The binder covers a mostly helical surface on a metal dependent phosphohydrolase from Bacillota, where nonpolar side chains lie among charged ones and loop residues form one edge. The 84-residue minibinder meets it mainly with its first strand and third helix. All structures and binding effects here are computed, and none is a laboratory measurement.

Target: MIGEAAAFADKAHKGAFRKGTKIPYITHPMETAVIVSAFTDDEEIIAAALLHDVMEDAGVTREELEDAFGSRVADLVVDESEDKSRSWQERKTRTVRHLCTASWEIKILALGDKLSNMRCTARDYLVVGDAIWQRFNEKDKRKHARYYWGIAHALKELEDHLYFKEYVMLCRTVFGEDIISSNKDMMQGECE

Starting binder: PTLIVDTDRRELTVVLDADEHAIISDLREFLQENQAAGDYHRTRFSATENERGELSLTFTYAPGGFREGLEAGVAAFELIMRFQ

Here is the predicted structure of the unmutated complex.
């Protein structure tokens, strides 16, 4: 299962690169799977980590995923996918709210995905600083900070794991102190 | 570059196009240093070139070592791109 998922994801992401680089995009799903495999030996969850962006970024359908990997893998990947017809802010707000009540499996997939993104962002931030935000459709650093700190609060049940602690440290490095913890009323409303 | 995974053989292969392998000596040195440091101690590295000039970098991982094989693959991809 995992080998087939890796090959499928590589084919789907062929010719794509990590934003602002020439690093093949496939390294992101591979890194996500590495992080997720620290929490579970469940091959369907690890396969979903490898496949998590193929619908969103490569036009793969749920039917294609179900035919190749079964319904559980397809459902896990669908749950990771955003409705691209919505604004950036609507999509990110919905993602954070969804994660607040999501299953443990969805939370570890999200941690793998967002930690991989934060590692890449922090690496580039240390080189170019705030110029990095010009690479994104949303150019306001504070909106990115609200999103990534919102993910940290939604994933709080994972707080004892070294990967979660790394994620928080990277958020602090790039964005500074947690702006959401200073607004407890808003944070409770988002996660309740 | 192209990723090939053969779980029956426990092999993860990165295939470089003919014009991508100019960095092979730097990549070998990096992998040897990381293997000696113990980061990838259960994963073996090999490189072969076919008649079309494509270089295959094969990571052979131990039983139950797929995670270590993937980490080695990610590192190889990132290193290849640093020298482009």
């Amino acid at each position: 299962m995992i080998g087939e998922a890796a090959a499928f994801a590589d084919k789907a992401h062929k010719g794509a690169f990590r934003k602002g680089t020439k690093i093949p995009y496939i390294t992101h799903p591979m890194e996500t799977a590495v992080i997720v495999s620290a929490f579970t030996d469940d091959e369907e969850i690890i396969a979903a980590a490898l496949l998590h962006d193929v619908m969103e970024d490569a036009g793969v359908t749920r039917e294609e995923l179900e035919d190749a990997f079964g319904s559980r893998v397809a459902d896990l990947v669908v749950d990771e996918s955003e409705d691209k017809s919505r604004s950036w802010q609507e999509r990110k707000t919905r993602t954070v709210r969804h994660l607040c009540t999501a299953s443990w499996e969805i939370k570890i997939l999200a941690l793998g995905d967002k930690l991989s993104n934060m590692r890449c962002t922090a690496r580039d931030y240390l080189v170019v600083g705030d110029a990095i935000w010009q690479r994104f459709n949303e150019k306001d650093k504070r909106k990115h900070a609200r999103y990534y700190w919102g993910i940290a609060h939604a994933l709080k049940e994972l707080e004892d794991h070294l990967y979660f602690k790394e994620y928080v440290m990277l958020c602090r490095t790039v964005f500074g102190e947690d702006i959401i913890s200073s607004n407890k009323d808003m944070m409770q409303g988002e996660c309740e | 570059p192209t990723l090939i995974v053969d779980t029956d053989r426990r092999e993860l292969t990165v295939v470089l196009d003919a014009d991508e392998h100019a960095i092979i000596s730097d990549l070998r040195e990096f992998l040897q240093e990381n293997q000696a440091a113990g980061d990838y101690h259960r994963t073996r590295f090999s490189a072969t070139e076919n008649e079309r000039g494509e270089l295959s970098l094969t990571f052979t991982y131990a039983p139950g070592g797929f995670r270590e094989g993937l980490e080695a693959g990610v590192a190889a991809f990132e290193l290849i791109m640093r020298f482009q």

The first variant carries L70F in helix 3, and predicted affinity falls. Binder Leu70 rests against target Met30 and Val34, whereas the phenylalanine version cannot be placed reliably. The ring may be too bulky there.

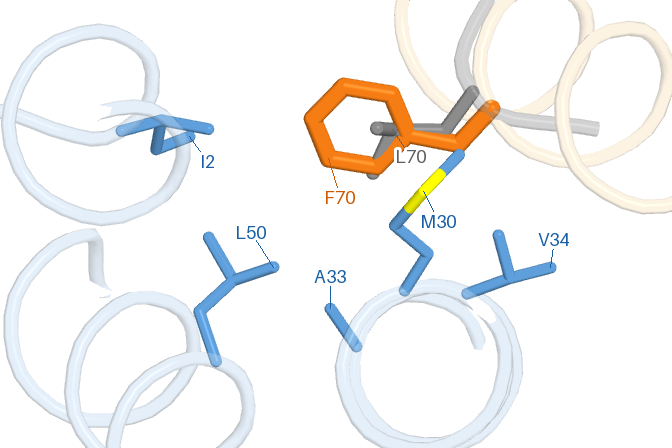
L70F near target Met30, Ala33 and Val34, with the old side chain gray, the new one orange and target residues blue. Each close-up shows one of several predicted models, with close polar atoms joined by dashes; the discussion ignores those that don't recur across predictions.

Here F77A is examined, and modelled binding is greatly diminished. Binder Phe77, also in helix 3, spans target Pro24, Ile26, Thr27 and Met30. Alanine gives no dependable complex, probably because a methyl group leaves that patch uncovered.

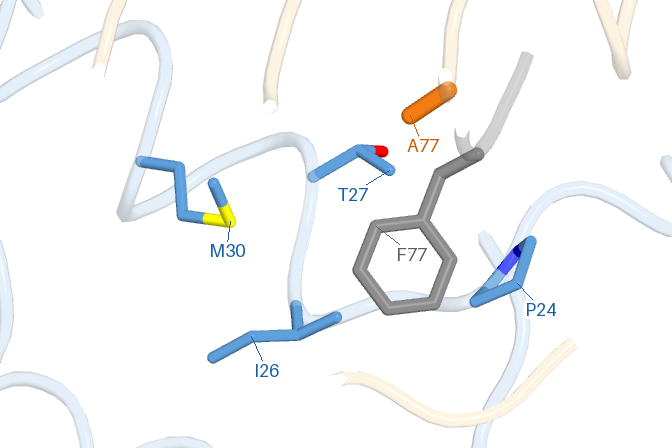
F77A beside target Pro24, Ile26, Thr27 and Met30.

For V74I in helix 3, the predicted consequence is a large gain. Isoleucine touches target Met30 and Glu31 as valine does, but binder Thr7, Phe66 and Leu70 now reach target Ile2, Ile46 and Ala33, respectively. One extra carbon seems to seat the whole binder better. This becomes the best design so far.

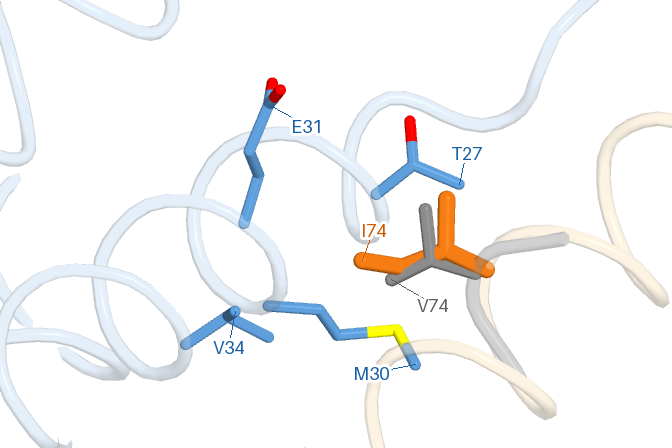
V74I among target Thr27, Met30, Glu31 and Val34.

With I74Y, computed affinity falls sharply. Isoleucine's fit against target Met30 and Glu31 gives way to an uncertain placement, suggesting too little room for an aromatic ring.

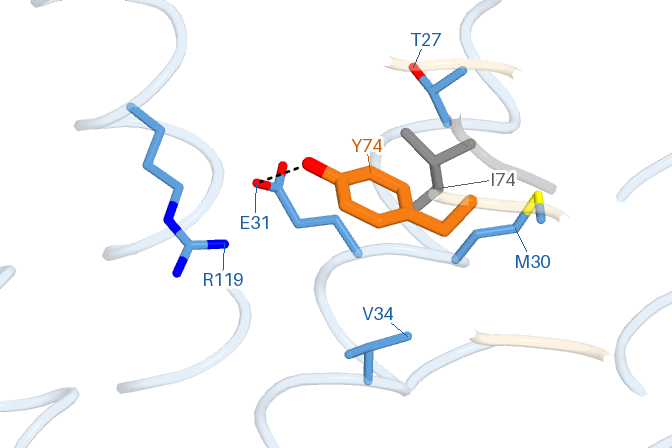
I74Y near target Met30, Glu31 and Arg119.

Next comes L3F/F77Y/E78D, which greatly weakens predicted binding. Beforehand, binder Leu3 in strand 1 lies on target Asp10 and Met30, Phe77 covers its patch, and binder Glu78 touches target Ile23. The variant has no trustworthy docking, and the three effects cannot be separated.

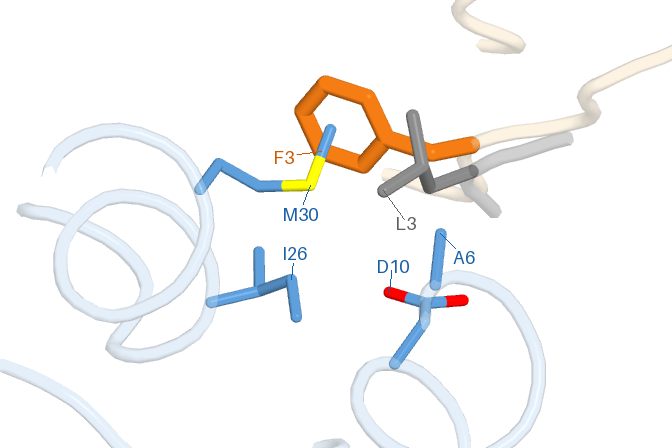
L3F beside target Ala6, Asp10, Ile26 and Met30.

The computed result of V5L in strand 1 is a large loss. Valine touches only target Ala6, while leucine also reaches Ile2 and Gly3, and binder Phe66 picks up target Ser37. However, binder Arg67 loses target Ala38 and its hydrogen bond to target Tyr163, and binder Leu70 leaves target Ala33. In this background, extra bulk on the strand may shift helix 3.

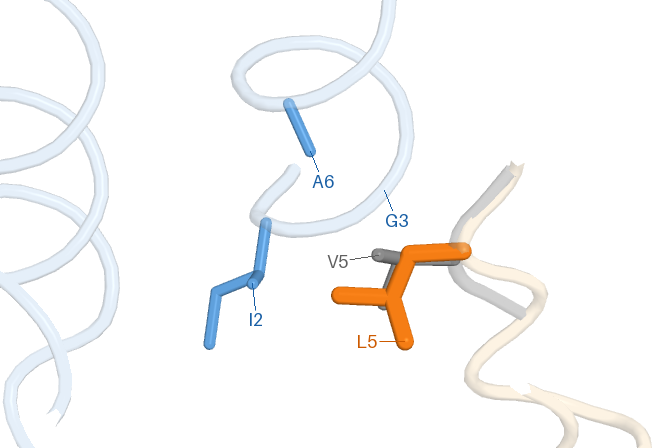
V5L facing target Ile2, Gly3 and Ala6.

When the binder takes I74M, its predicted affinity drops steeply. Methionine adds target Thr27 to Met30 and Glu31, but binder Arg67 and Glu78 lose target Ala38 and Ile23, respectively. A long, flexible chain may position the helix less well than branched isoleucine.

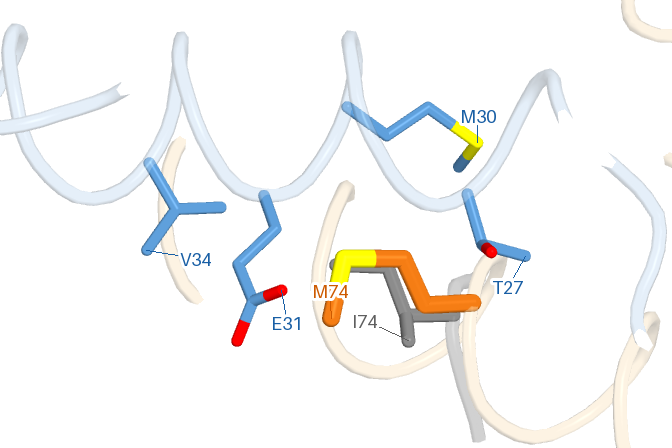
I74M among target Thr27, Met30, Glu31 and Val34.

Here the mutation is M81A, and modelled binding is enhanced. Binder Met81, late in helix 3, meets the target loop at Lys22, Ile23 and Pro24, and alanine keeps the first two. The contacts do not explain the gain, though a small residue may sit more easily against the loop. The best design so far is now V74I/M81A.

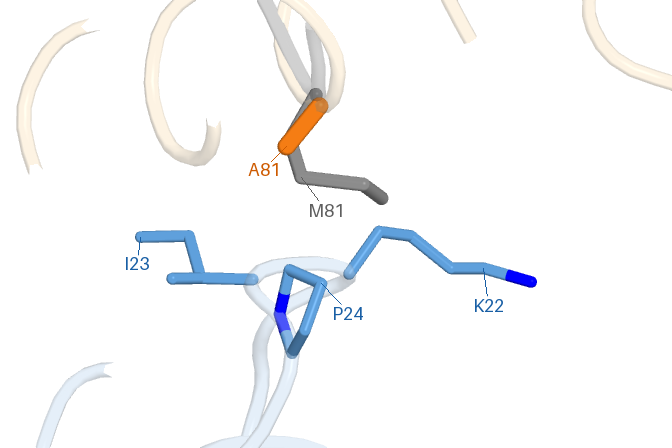
M81A beside target Lys22, Ile23 and Pro24.

E78K makes little predicted difference and is not kept. Both side chains touch target Ile23, plausibly through their hydrocarbon stems. Lysine also brings a positive charge near target Arg123, with no evident net cost.

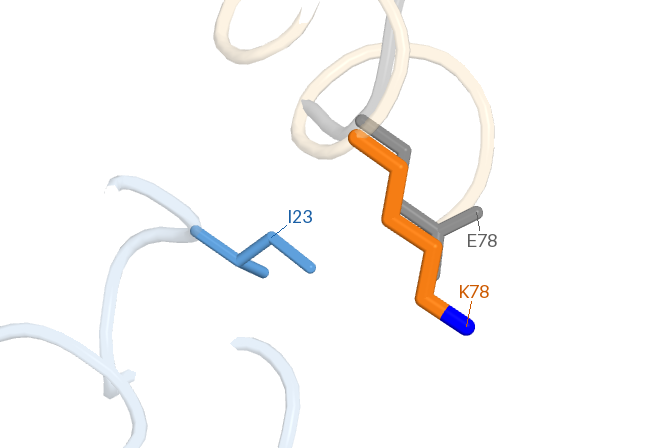
E78K next to target Ile23.

With L3Y/L12V/A81L, expected affinity falls a long way. The mutations enlarge binder Leu3 by target Asp10 and Met30, trim Leu12 in strand 2, which only grazes Met30, and restore bulk against the target loop. No reliable complex emerges, and no single mutation can be blamed.

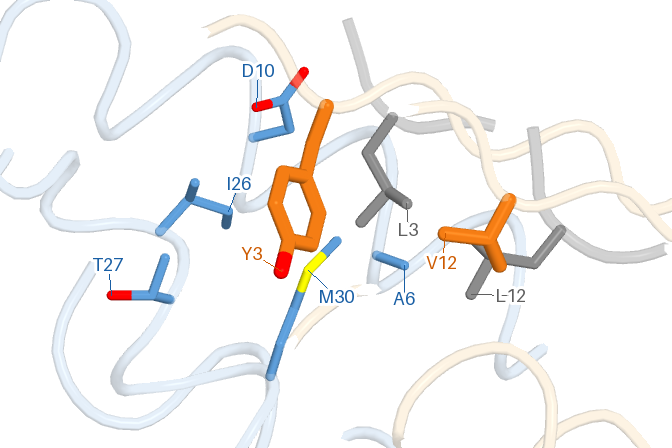
L3Y/L12V near target Asp10, Ile26 and Met30.

Now consider F66S/R67I/I74N, which strongly diminishes computed binding. In the best design so far, binder Phe66 contacts target Ile2 and Ile46, and binder Ile74 contacts target Thr27, Met30 and Glu31. Binder Arg67 lies along target Ser37 and Ala38, hydrogen bonding to Tyr163 and the Val34 backbone. The variant's position is uncertain, plausibly because two nonpolar contacts turn polar as arginine's hydrogen bond donors disappear.

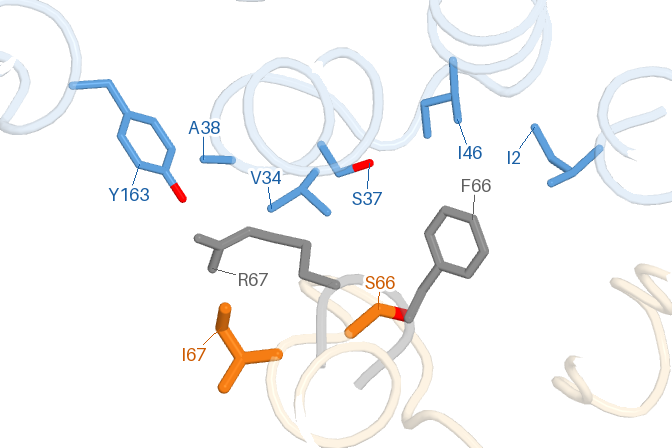
F66S/R67I laid onto the earlier design's pose, near target Ile2, Ser37, Ile46 and Tyr163.

For F77L, the prediction is essentially no change, so phenylalanine stays. Leucine retains target Thr27 and Met30 while giving up Pro24 and Ile26. Set beside the alanine result, this suggests that the site needs nonpolar bulk but can do without a ring.

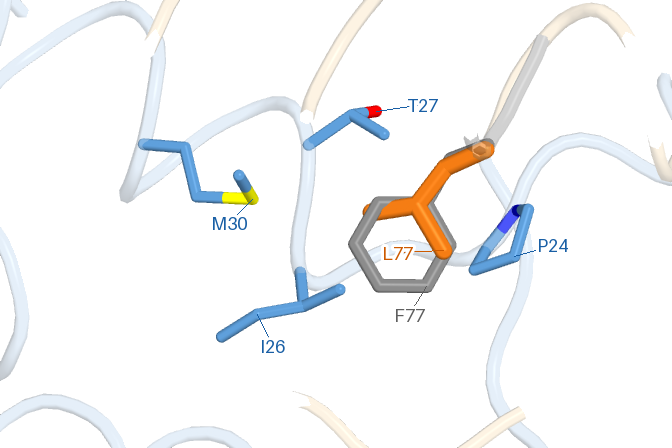
F77L facing target Pro24, Ile26, Thr27 and Met30.

Modified by R67M/I74T/A81T, the binder loses much of its predicted affinity and has no settled placement. Methionine cannot reproduce arginine's hydrogen bonds, while the threonines put hydroxyl groups where the binder meets target Met30 and Ile23. Any of these could contribute.

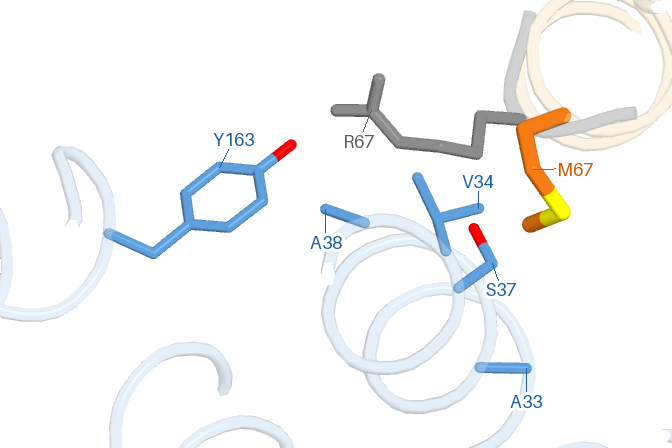
R67M near target Val34, Ser37, Ala38 and Tyr163.

F66G is examined next, and modelled binding is much weaker. Glycine removes the ring that bridges target Ile2 and Ile46, leaving no convincing complex. Lost packing is a likely cause, and glycine may also loosen helix 3.

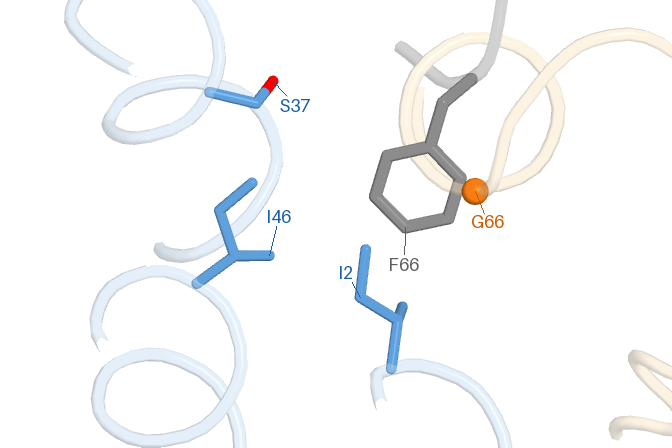
F66G beside target Ile2, Ser37 and Ile46.

The computed consequence of F77Y is about neutral, and it is not carried forward. Tyrosine keeps phenylalanine's contacts with target Pro24, Ile26, Thr27 and Met30, so the hydroxyl appears tolerated. That points toward L3F or E78D in the earlier triple, although that variant still has Met81.

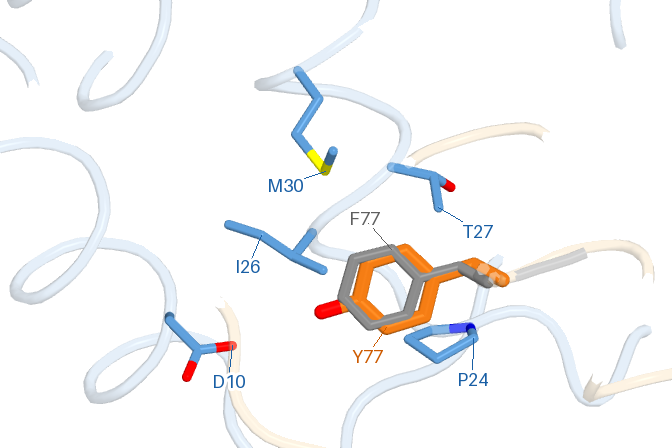
F77Y among target Asp10, Pro24, Ile26, Thr27 and Met30.

With L3N, predicted affinity falls heavily. Asparagine still touches target Asp10 but loses the backbone hydrogen bond to it, along with the Met30 contact. Binder Pro1 and Thr2 lose their hydrogen bonds to target Lys14, and binder Arg67 leaves target Ala38. Leucine's packing probably holds the strand where those bonds can form.

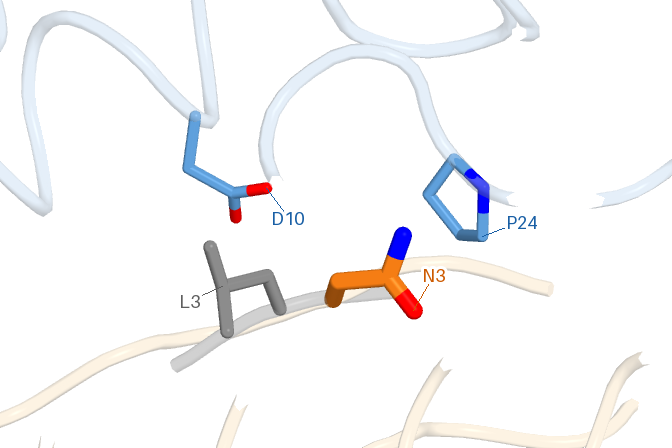
L3N near target Asp10 and Pro24, with the old binder laid onto the new pose.

Here R67N/I74Y/F77E is tested, and expected binding is greatly reduced, with no clear docking. It shortens the side chain that reaches target Tyr163 and puts a charge on the largely nonpolar patch under binder Phe77. It also repeats I74Y, already costly alone, though each mutation's share is unknown.

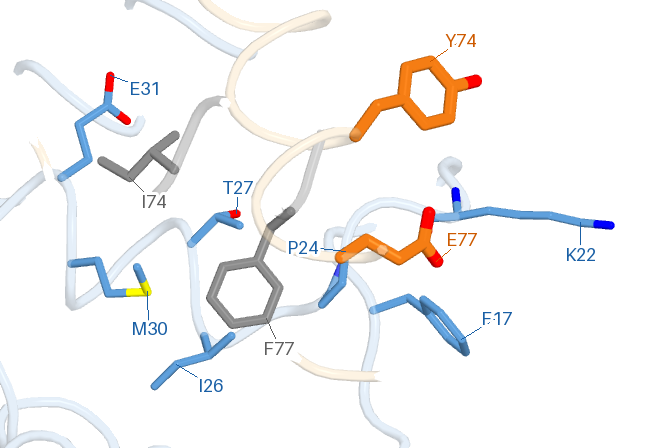
I74Y/F77E near target Pro24, Ile26, Thr27, Met30 and Glu31.

For V5L/I23A/L27E, the predicted result is a gain, and all three mutations are kept. Binder Leu5 touches target Gly3 as well as the Ala6 that valine reaches. Binder positions 23 and 27, in helices 1 and 2, make no steady target contact before or after. Since V5L alone fares badly in the background before M81A, its effect seems to depend on context. The other mutations might adjust the binder's fold, but the contacts do not settle this.

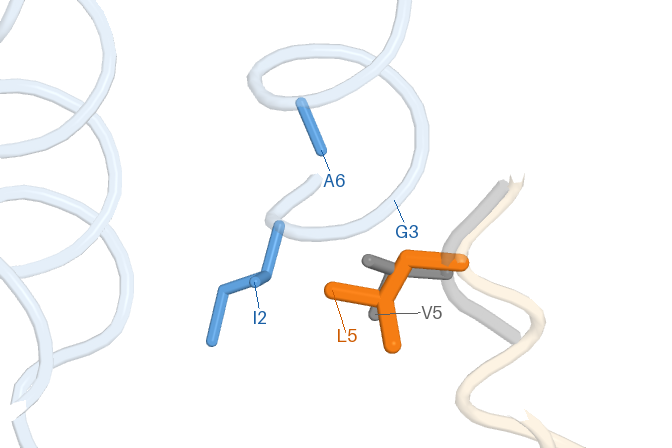
V5L alongside target Ile2, Gly3 and Ala6.

The best design overall is V5L/I23A/L27E/V74I/M81A. It is predicted to bind far better than the start, with a confidently modelled interface.

Final binder: PTLILDTDRRELTVVLDADEHAAISDEREFLQENQAAGDYHRTRFSATENERGELSLTFTYAPGGFREGLEAGIAAFELIARFQ

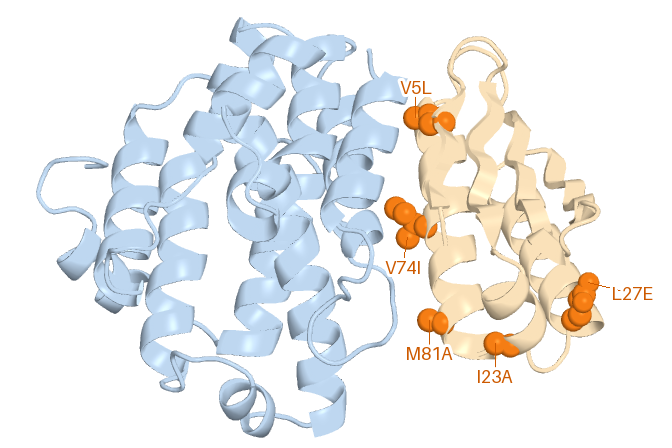
The final complex, with the target pale blue, the binder pale orange and side chains that differ from the start as orange spheres.

The predictions favor closely fitted nonpolar side chains around target Met30, supplied by binder positions 3, 70, 74 and 77. Leucine does best among the residues tried at 3 and 70, and isoleucine at 74. Position 77 is more forgiving, accepting phenylalanine, tyrosine or leucine. On either side, the models favor phenylalanine at 66 against target Ile2 and Ile46, and a small alanine at 81 against the target loop.

The favored design also keeps hydrogen bonds from the binder's first residues to target Asp10 and Lys14, and from binder Arg67 to target Tyr163, although Arg67 is never changed alone. Position 78 tolerates either charge, while leucine at 5 is supported only alongside the other final mutations. The predictions argue against phenylalanine at 70, tyrosine or methionine at 74, asparagine at 3, and stripping the side chain from 66 or 77.